A binder for this site on a B box-type domain-containing protein from Pentapetalae faces a mixed chemical problem. Acidic and basic side chains lie beside hydrophobic patches and exposed backbone, and burying any polar group costs it its contacts with water. Here an antibody Fv meets that surface, and each mutant is compared with the incumbent, the best design so far. The structures and binding effects described, however reasonable they look, are computed predictions and have not been measured.

Target sequence: MEGGGGCGVKPAWLERLTAEESFFAVCGAHQRRRKKNEKNIFCLLCCQSFCPHCLPSHQSHPLLQVRRYVYQDVIRLDDLEKLIDCSYIQPYTINSAKVIFLNQRTQSRSSCKGSANYCFTCDRILQAPHSFCSLSCKVSLCSCTSILIF

Starting heavy and light chains: VH: EVQLLESGGGVVQPGGSLRLSCAASGFTLSRFRMNWVRQAPGRGLEWVSAISSYSGSTYYADSVKGRFTISRDNSKNTLYLQMNSLRAEDTAVYYCAKFMILWFSPSVTGYGDYWGQGTLVTVSS VL: DIVMTQSPLSLPVTPGEPASISCRSSQSPVENITITFLDWYLQKPGQSPQLLIYLLFARFSGVPDRFSGSGSGTDFTLKISRVEAEDVGVYYCMQDHGSTYTFGQGTRLEIK

Predicted complex (target, then binder):
């Protein structure tokens, strides 16, 4: 539980982003397009994912692009850090870009080495000084009020 | 309590160099994306450069790419802009800025948009 | 190479009357799937810029509700329902283009 200095107001779209299950599903309206027909864009205003061909329906809306790496969704750190404080979320380097994972991942068990550093939410082993393996783990632990106008 | 204070401006001839500094207080500079924005006399705002929080990746406007280098020193909580091969069109007030973010950890003062007062760079023959 | 074009560049207004400032992005939504966030800033005479509107339409803390932002396509609008003397200054839109940012040229609002 965070102290009286509190988190900033949690945006409603933030929990919706981490809960979205349809990233990279084929868009029903554009399944014949063969390219760019997977839902890899999240609209912060509409709180839903869509494919690049659906972009005209979300013109001028604030958007985030989601990327997939080995069956896992990631967001570029540079994109997300303009919206939220990404402190203590462990970044990873994928294709020469720093990213964070949207959700937790299964970790192969290795022997405990004593002073190992763990994700506060899912116990994945992390490099110090990080406390969260993913965005969803940080979002789920924060108890701030989600009274956000947007 | 949050303050950004630019320094290092002055008069320099074309082709010269200057290094601008931005001392931050009231927050930890390295936890946020930091920016340089300039404003030529009587003109509008122009974004110049940014440095990412943890990654340290750097970005530049096309007008300064190859001539300017953004950096920071976390031990001094200070942002820098190294300006080389200066031209008359680089004459401007230079601001350092931290743009607003929507959600932050409670142990860090991260709410708000912060700008310094600016430092003047004049490039003249 | 994104260009933000503001209109008008100069806006004289009688106090109490509405004002509207437009901003157009050269970015094509179909060809460029960049993360797009649009903000509005006010620079009052002799001051550093200050944030008015972020994420298209959200008012920053302390900004009066007479200010509103909207957008359609690549066109964005800042409206002031009734201009007051304290609103004098230069208004800028700023668009986030993933790794970079672009400001509009500015709209100078003046009292007639």
């Amino acid at each position: 539980m965070e102290g009286g200095g509190g988190c900033g107001v949690k945006p409603a779209w933030l929990e919706r982003l981490t809960a979205e299950e349809s990233f990279f599903a084929v868009c029903g309206a554009h399944q014949r397009r063969r390219k760019k027909n997977e839902k890899n864009i999240f609209c912060l205003l509409c709180c839903q994912s869509f494919c690049p061909h659906c972009l005209p329906s979300h013109q001028s809306h604030p958007l985030l692009q989601v990327r997939r790496y080995v069956y896992q969704d990631v967001i570029r750190l540079d994109d997300l850090e303009k919206l939220i404080d990404c402190s203590y979320i462990q970044p990873y380097t994928i294709n020469s870009a720093k990213v964070i994972f949207l959700n937790q991942r299964t970790q192969s068990r290795s022997s405990c080495k004593g002073s190992a550093n763990y994700c506060f939410t899912c116990d994945r082993i992390l490099q110090a000084p990080h406390s969260f393996c993913s965005l969803s783990c940080k979002v789920s632990l924060c108890s701030c009020t989600s009274i956000l106008i947007f | 309590e949050v303050q950004l204070l630019e320094s290092g401006g002055g008069v320099v001839q074309p082709g010269g160099s200057l290094r601008l500094s931005c001392a931050a207080s009231g927050f930890t500079l390295s936890r946020f994306r930091m920016n340089w924005v300039r404003q030529a006399p009587g003109r509008g705002l122009e974004w110049v450069s940014a440095i990412s929080s943890y990654s340290g990746s750097t970005y530049y406007a096309d007008s300064v790419k190859g001539r300017f280098t953004i950096s920071r020193d976390n031990s001094k909580n200070t942002l820098y802009l190294q300006m080389n091969s200066l031209r008359a069109e680089d004459t401007a007030v230079y601001y350092c800025a931290k743009f607003m973010i929507l959600w932050f950890s409670p142990s860090v003062t991260g709410y708000g948009d912060y700008w310094g007062q600016g430092t003047l760079v004049t490039v003249s023959s | 190479d994104i260009v933000m074009t503001q209109s008008p560049l100069s806006l004289p207004v009688t106090p109490g009357e509405p004002a509207s400032i437009s901003c157009r992005s050269s970015q094509s939504p179909v060809e460029n799937i960049t993360i797009t966030f649009l903000d509005w800033y006010l620079q009052k005479p002799g001051q550093s810029p200050q944030l008015l509107i972020y994420l298209l339409f959200a008012r920053f803390s302390g900004v009066p509700d007479r200010f509103s932002g909207s957008g359609s396509g690549t066109d964005f609008t800042l409206k002031i329902s009734r201009v007051e003397a304290e609103d004098v200054g230069v208004y800028y839109c700023m668009q986030d283009h993933g790794s970079t940012y672009t400001f509009g040229q500015g709209t100078r609002l003046e009292i007639k």

Residues are numbered sequentially along each chain, without an antibody numbering scheme.

## Heavy S52I

The heavy S52I mutant scores far below the starting design. In CDR-H2, heavy Ser52 hydrogen bonds to target Asp78 and Glu81. The mutant yields no reliable model of the complex, so its contacts are unknown. A plausible inference is that a bulky, nonpolar side chain fits poorly against these carboxylates. Serine stays.

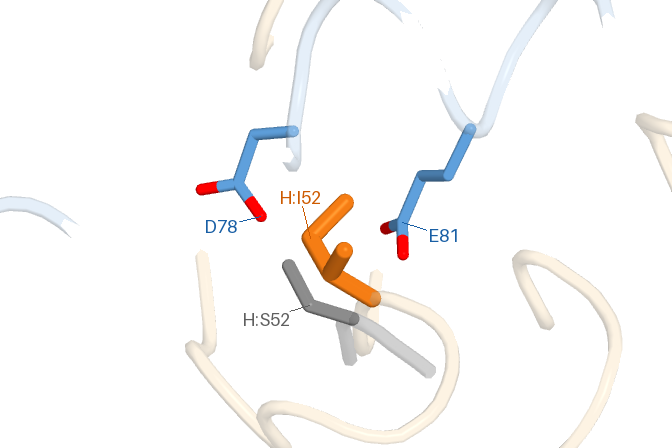
Heavy S52I is overlaid on the earlier design's pose, with the old side chain in gray, the new one in orange, and target Asp78 and Glu81 in blue. In every panel, a dashed line is a polar contact in that particular model; the discussion ignores those that don't recur across predictions.

## Light F37Q

With light F37Q, computed binding is essentially unchanged. Light Phe37, in CDR-L1, rests against target Pro62 and Leu83, whereas glutamine only grazes target Lys82 and Leu83. Light Ile33 gains contact with target Leu55, which may offset the lost packing. The mutation is not kept.

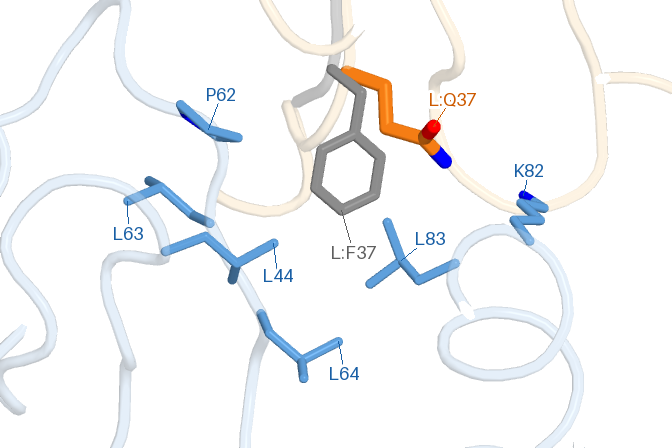
Light F37Q is shown with nearby target residues, including Pro62, Lys82 and Leu83.

## Light I33F

Light I33F is expected to reduce affinity. The CDR-L1 isoleucine contacts target Ile41 and Pro52, and phenylalanine keeps both while also reaching target Leu55 and Gln65. Elsewhere, heavy Tyr54 and light Val30 gain contacts, while heavy Ser105 loses a hydrogen bond to target Asp85. These changes do not clearly explain the decline, but they show that more contact need not mean a better design. The incumbent stands.

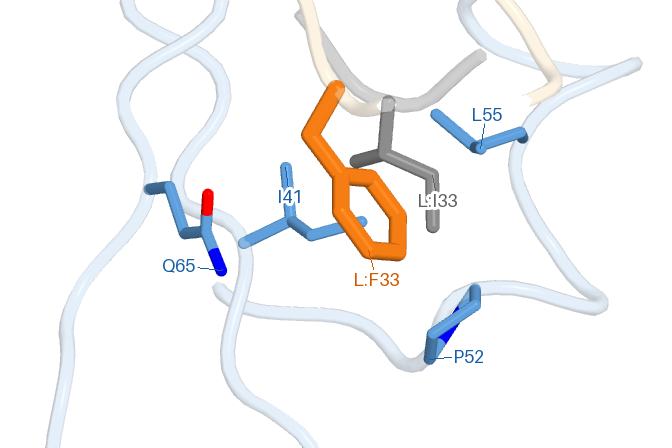
Light I33F is shown with target Ile41, Pro52, Leu55 and Gln65.

## Light F37Y

The light F37Y mutant scores about level with the incumbent. Tyrosine preserves the ring's packing against target Pro62 and Leu83 and adds a hydrogen bond to the backbone of target Leu63. However, heavy Phe104 loses contact with target Cys7 and Gly8, and heavy Ser105 loses a hydrogen bond to target Asp85. Gains and losses may cancel, and phenylalanine remains.

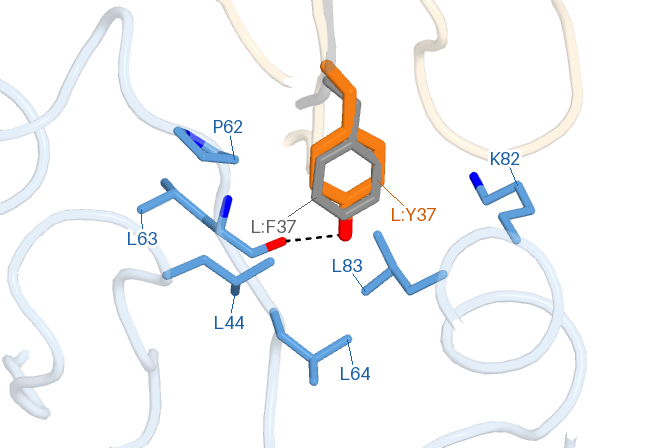
Light F37Y appears among target residues including Pro62, Leu63 and Leu83.

## Heavy F104G

Computed binding goes up sharply with heavy F104G. In CDR-H3, the phenylalanine lies against target Cys7, Gly8 and Asp85. Glycine instead uses its backbone to hydrogen bond with the backbone of target Cys7 and with target Lys138. Its neighbors adjust: heavy Trp103 and Tyr111 now engage target Cys7, heavy Pro106 leaves it, and heavy Ser105 trades its hydrogen bonds to target Asp85 for packing.

Glycine takes little room and allows backbone angles that other residues disfavor, so it probably lets the loop settle where its main chain can pair with the target. This mutant becomes the incumbent.

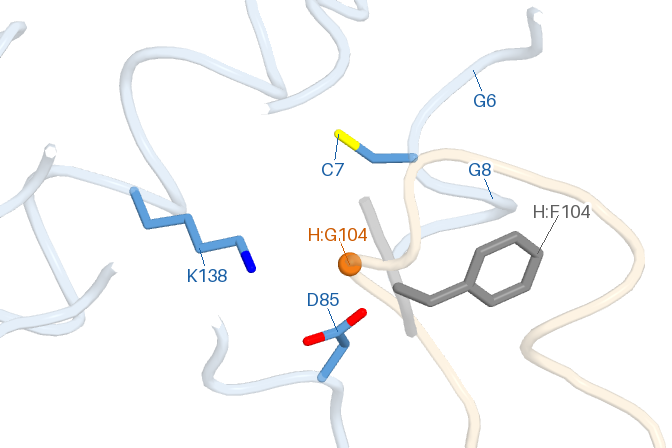
Heavy F104G is shown with target Gly6, Cys7, Gly8, Asp85 and Lys138.

## Heavy I101V

Heavy I101V leaves predicted affinity about where it is. This CDR-H3 isoleucine spans target Leu83, Ile84 and Asp85, and the shorter valine retains Leu83 and Ile84. Heavy Arg31 loses its salt bridge to target Asp85 but gains a hydrogen bond to target Tyr88, while heavy Phe32 and Arg33 add packing. The interface seems to absorb the trimming, and the mutation is not carried forward.

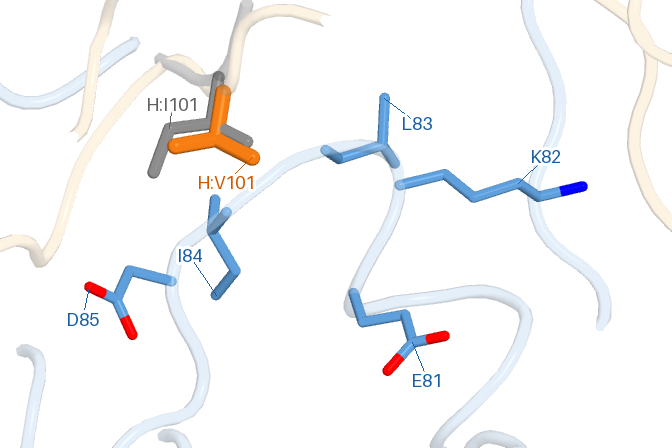
Heavy I101V appears beside the target stretch from Glu81 to Asp85.

## Light F37L

Light F37L scores far below the incumbent and is dropped. Phenylalanine contacts target Pro62 and Leu83, but the leucine mutant cannot be placed on the target with confidence. Loss of the ring alone is an inadequate explanation, since glutamine is tolerated in the starting design. Leucine's branched shape may be at fault, though no contacts are available to check this.

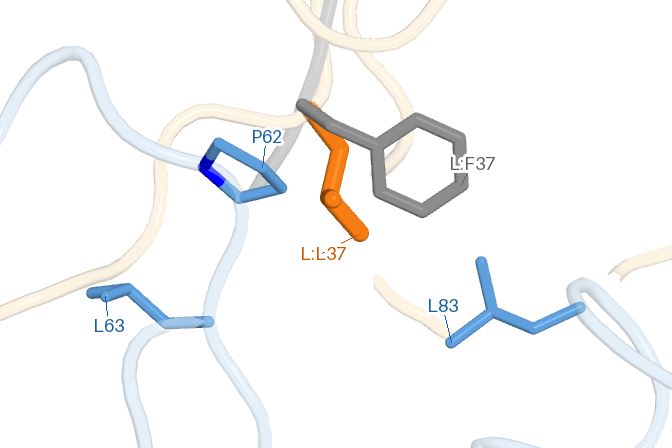
Light F37L is superimposed on the earlier design's pose, beside target Pro62, Leu63 and Leu83.

## Light T36N

The light T36N mutation is expected to enhance affinity. Threonine at this CDR-L1 position only brushes the target segment from Gln59 to Leu63. Asparagine hydrogen bonds to the backbone of target Gln59 and His61, and it both packs against target Leu63 and pairs with it backbone to backbone. Nearby, light Thr34 forms a main-chain hydrogen bond with target Gln65, and light Ile35 and Phe37 gain contact with target Lys82.

An amide can donate and accept hydrogen bonds and reaches farther than threonine's hydroxyl, which probably suits this exposed backbone. Light T36N joins heavy F104G in the incumbent.

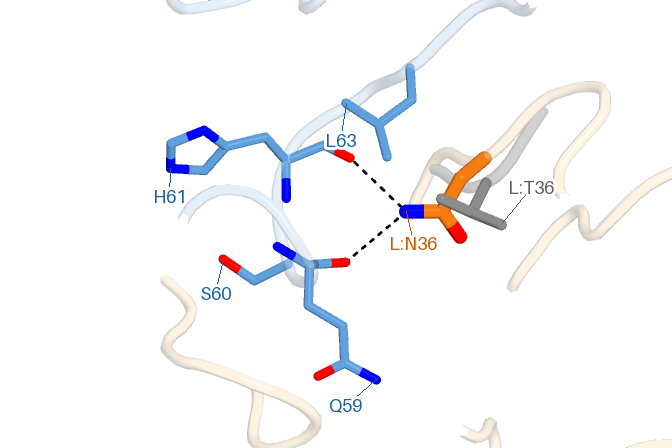
Light T36N is shown with target Gln59, Ser60, His61 and Leu63.

## Heavy I101T

Computed binding holds steady with heavy I101T. Threonine keeps isoleucine's contacts with target Ile84 and Asp85 but gives up target Leu83, against which heavy Leu102 now packs. Heavy Ser57 also loses a hydrogen bond to target Asp78. Isoleucine, valine and threonine all branch at the beta carbon, so shape may matter more here than hydrophobicity. Isoleucine is retained.

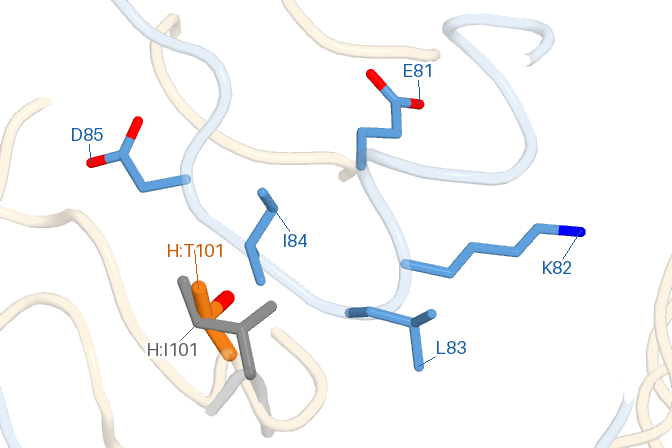
Heavy I101T is drawn alongside target residues Glu81 through Asp85.

## Heavy S53D

With heavy S53D, computed binding goes down steeply. This CDR-H2 serine hydrogen bonds to target Glu81 through both its side chain and its backbone. Aspartate still touches that glutamate, but loses the bonds and brings a negative charge close to it. Despite some gains elsewhere, heavy Ser55 loses contact with target Lys98, and heavy Ser57 and Tyr59 lose interactions with target Asp78. Charge repulsion probably unsettles the loop, and the mutation is discarded.

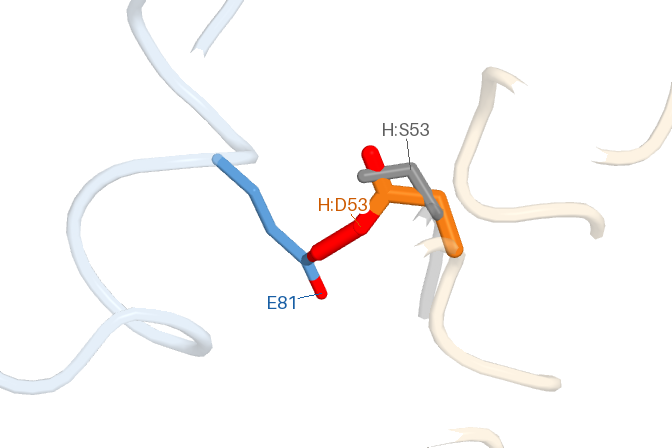
Heavy S53D is shown next to target Glu81.

## Heavy S57N

The heavy S57N mutant scores on a par with the incumbent. Serine and asparagine each hydrogen bond to target Asp78, so this CDR-H2 position appears to accept either neutral donor. Elsewhere, light Leu55 gains contact with target Leu44 and light Phe37 loses contact with target Lys82. The incumbent is unchanged.

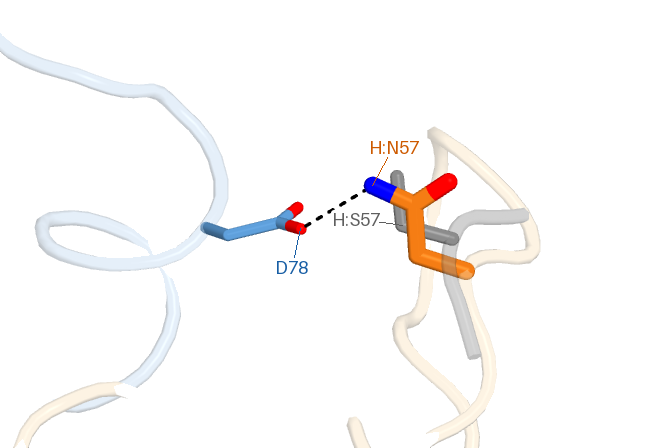
Heavy S57N is shown next to target Asp78.

## Light F37L beside Asn36

Light F37L, now made in the incumbent carrying light Asn36, is again expected to reduce affinity greatly. This time there is a model to inspect: leucine keeps phenylalanine's contacts with target Pro62 and Leu83 but misses target Lys82. That loss is unlikely to be the whole cause, because it also occurs without penalty in heavy S57N.

Among other shifts, light Thr34 loses its backbone pairing with target Gln65, and heavy Tyr59 and Ile101 lose some packing. Leucine may disturb how the loops sit, although the contacts do not settle the matter. Phenylalanine stays.

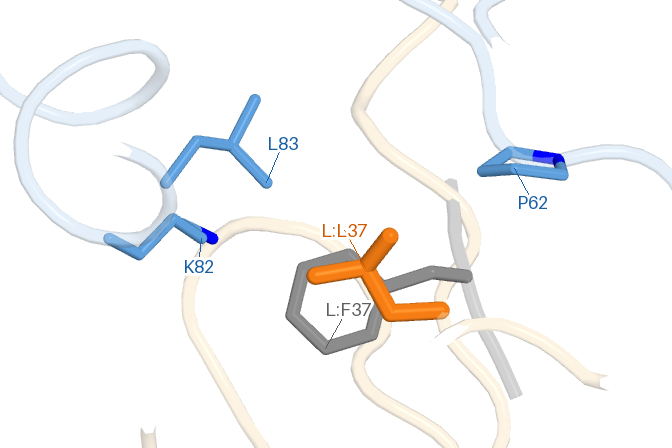
Light F37L appears with target Pro62, Lys82 and Leu83.

## Heavy S52N

Heavy S52N scores below the incumbent. By this stage heavy Ser52 makes only glancing contact with target Asp78 and Glu81, and asparagine hydrogen bonds to both. However, heavy Arg33 loses its salt bridge to target Glu81, and light Phe37 loses contact with target Lys82. Together with the isoleucine result, this suggests a cramped position where a larger side chain interferes with its neighbors. Serine is kept.

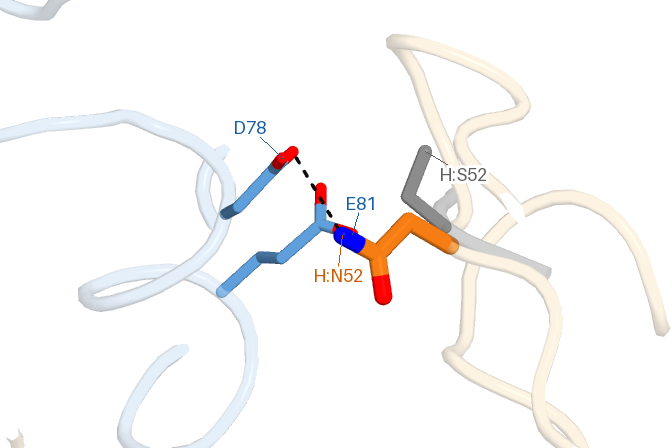
Heavy S52N is drawn with target Asp78 and Glu81.

## Light D96L

Computed binding goes far down with light D96L. In CDR-L3, light Asp96 lies against target Lys82 and forms a salt bridge with it. Leucine preserves the packing but cannot balance the charge. CDR-L1 also loosens: light Ile35 loses contact with the same lysine, and light Thr34 and Asn36 lose their backbone pairing with target Gln65 and Leu63, respectively. The salt bridge probably helps position the light chain, and aspartate remains.

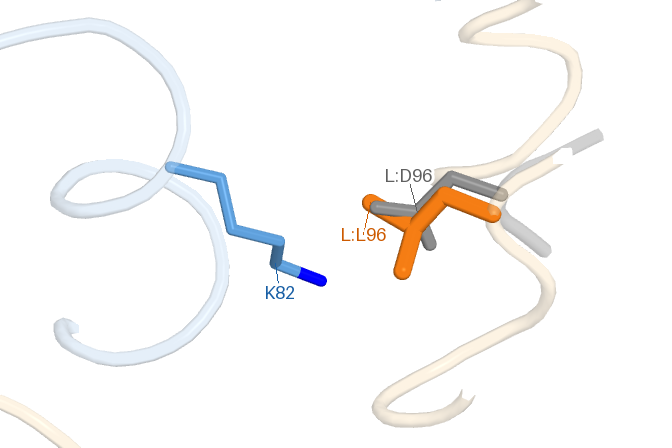
Light D96L is shown beside target Lys82.

## The resulting design and what the target favors

The best design overall carries heavy F104G and light T36N. It scores far above the starting design, and its interface is predicted with confidence.

Final heavy and light chains: VH: EVQLLESGGGVVQPGGSLRLSCAASGFTLSRFRMNWVRQAPGRGLEWVSAISSYSGSTYYADSVKGRFTISRDNSKNTLYLQMNSLRAEDTAVYYCAKFMILWGSPSVTGYGDYWGQGTLVTVSS VL: DIVMTQSPLSLPVTPGEPASISCRSSQSPVENITINFLDWYLQKPGQSPQLLIYLLFARFSGVPDRFSGSGSGTDFTLKISRVEAEDVGVYYCMQDHGSTYTFGQGTRLEIK

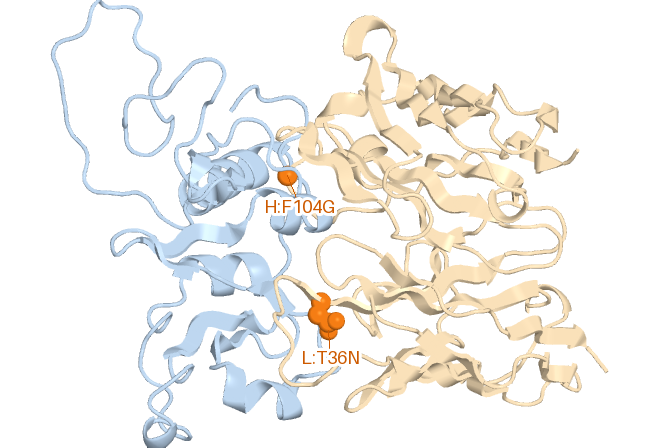
The whole final complex shows the target in pale blue and the binder in pale orange, with the changes at heavy F104G and light T36N as orange spheres.

The predictions favor a binder that pairs with this target's exposed backbone, using glycine at heavy 104 near target Cys7 and asparagine at light 36 along target Gln59 to Leu63. Heavy Leu102 and Trp103 add backbone pairing and broad hydrophobic packing in the model, although neither is tested by mutation.

Around the charged residues, the predictions favor small, neutral serines at heavy 52 and 53 near target Glu81, a hydrogen bond donor at heavy 57 for target Asp78, and an acidic side chain at light 96 for target Lys82. Heavy Arg31 and Arg33, also untested, supply modelled salt bridges to target Asp85 and Glu81. There is some latitude at heavy 101, which accepts isoleucine, valine or threonine, and at light 37, where tyrosine or glutamine can replace phenylalanine in the starting design.

The predictions disfavor extra bulk at heavy 52, negative charge at heavy 53, phenylalanine at light 33, leucine at light 37, and a nonpolar replacement for the aspartate at light 96.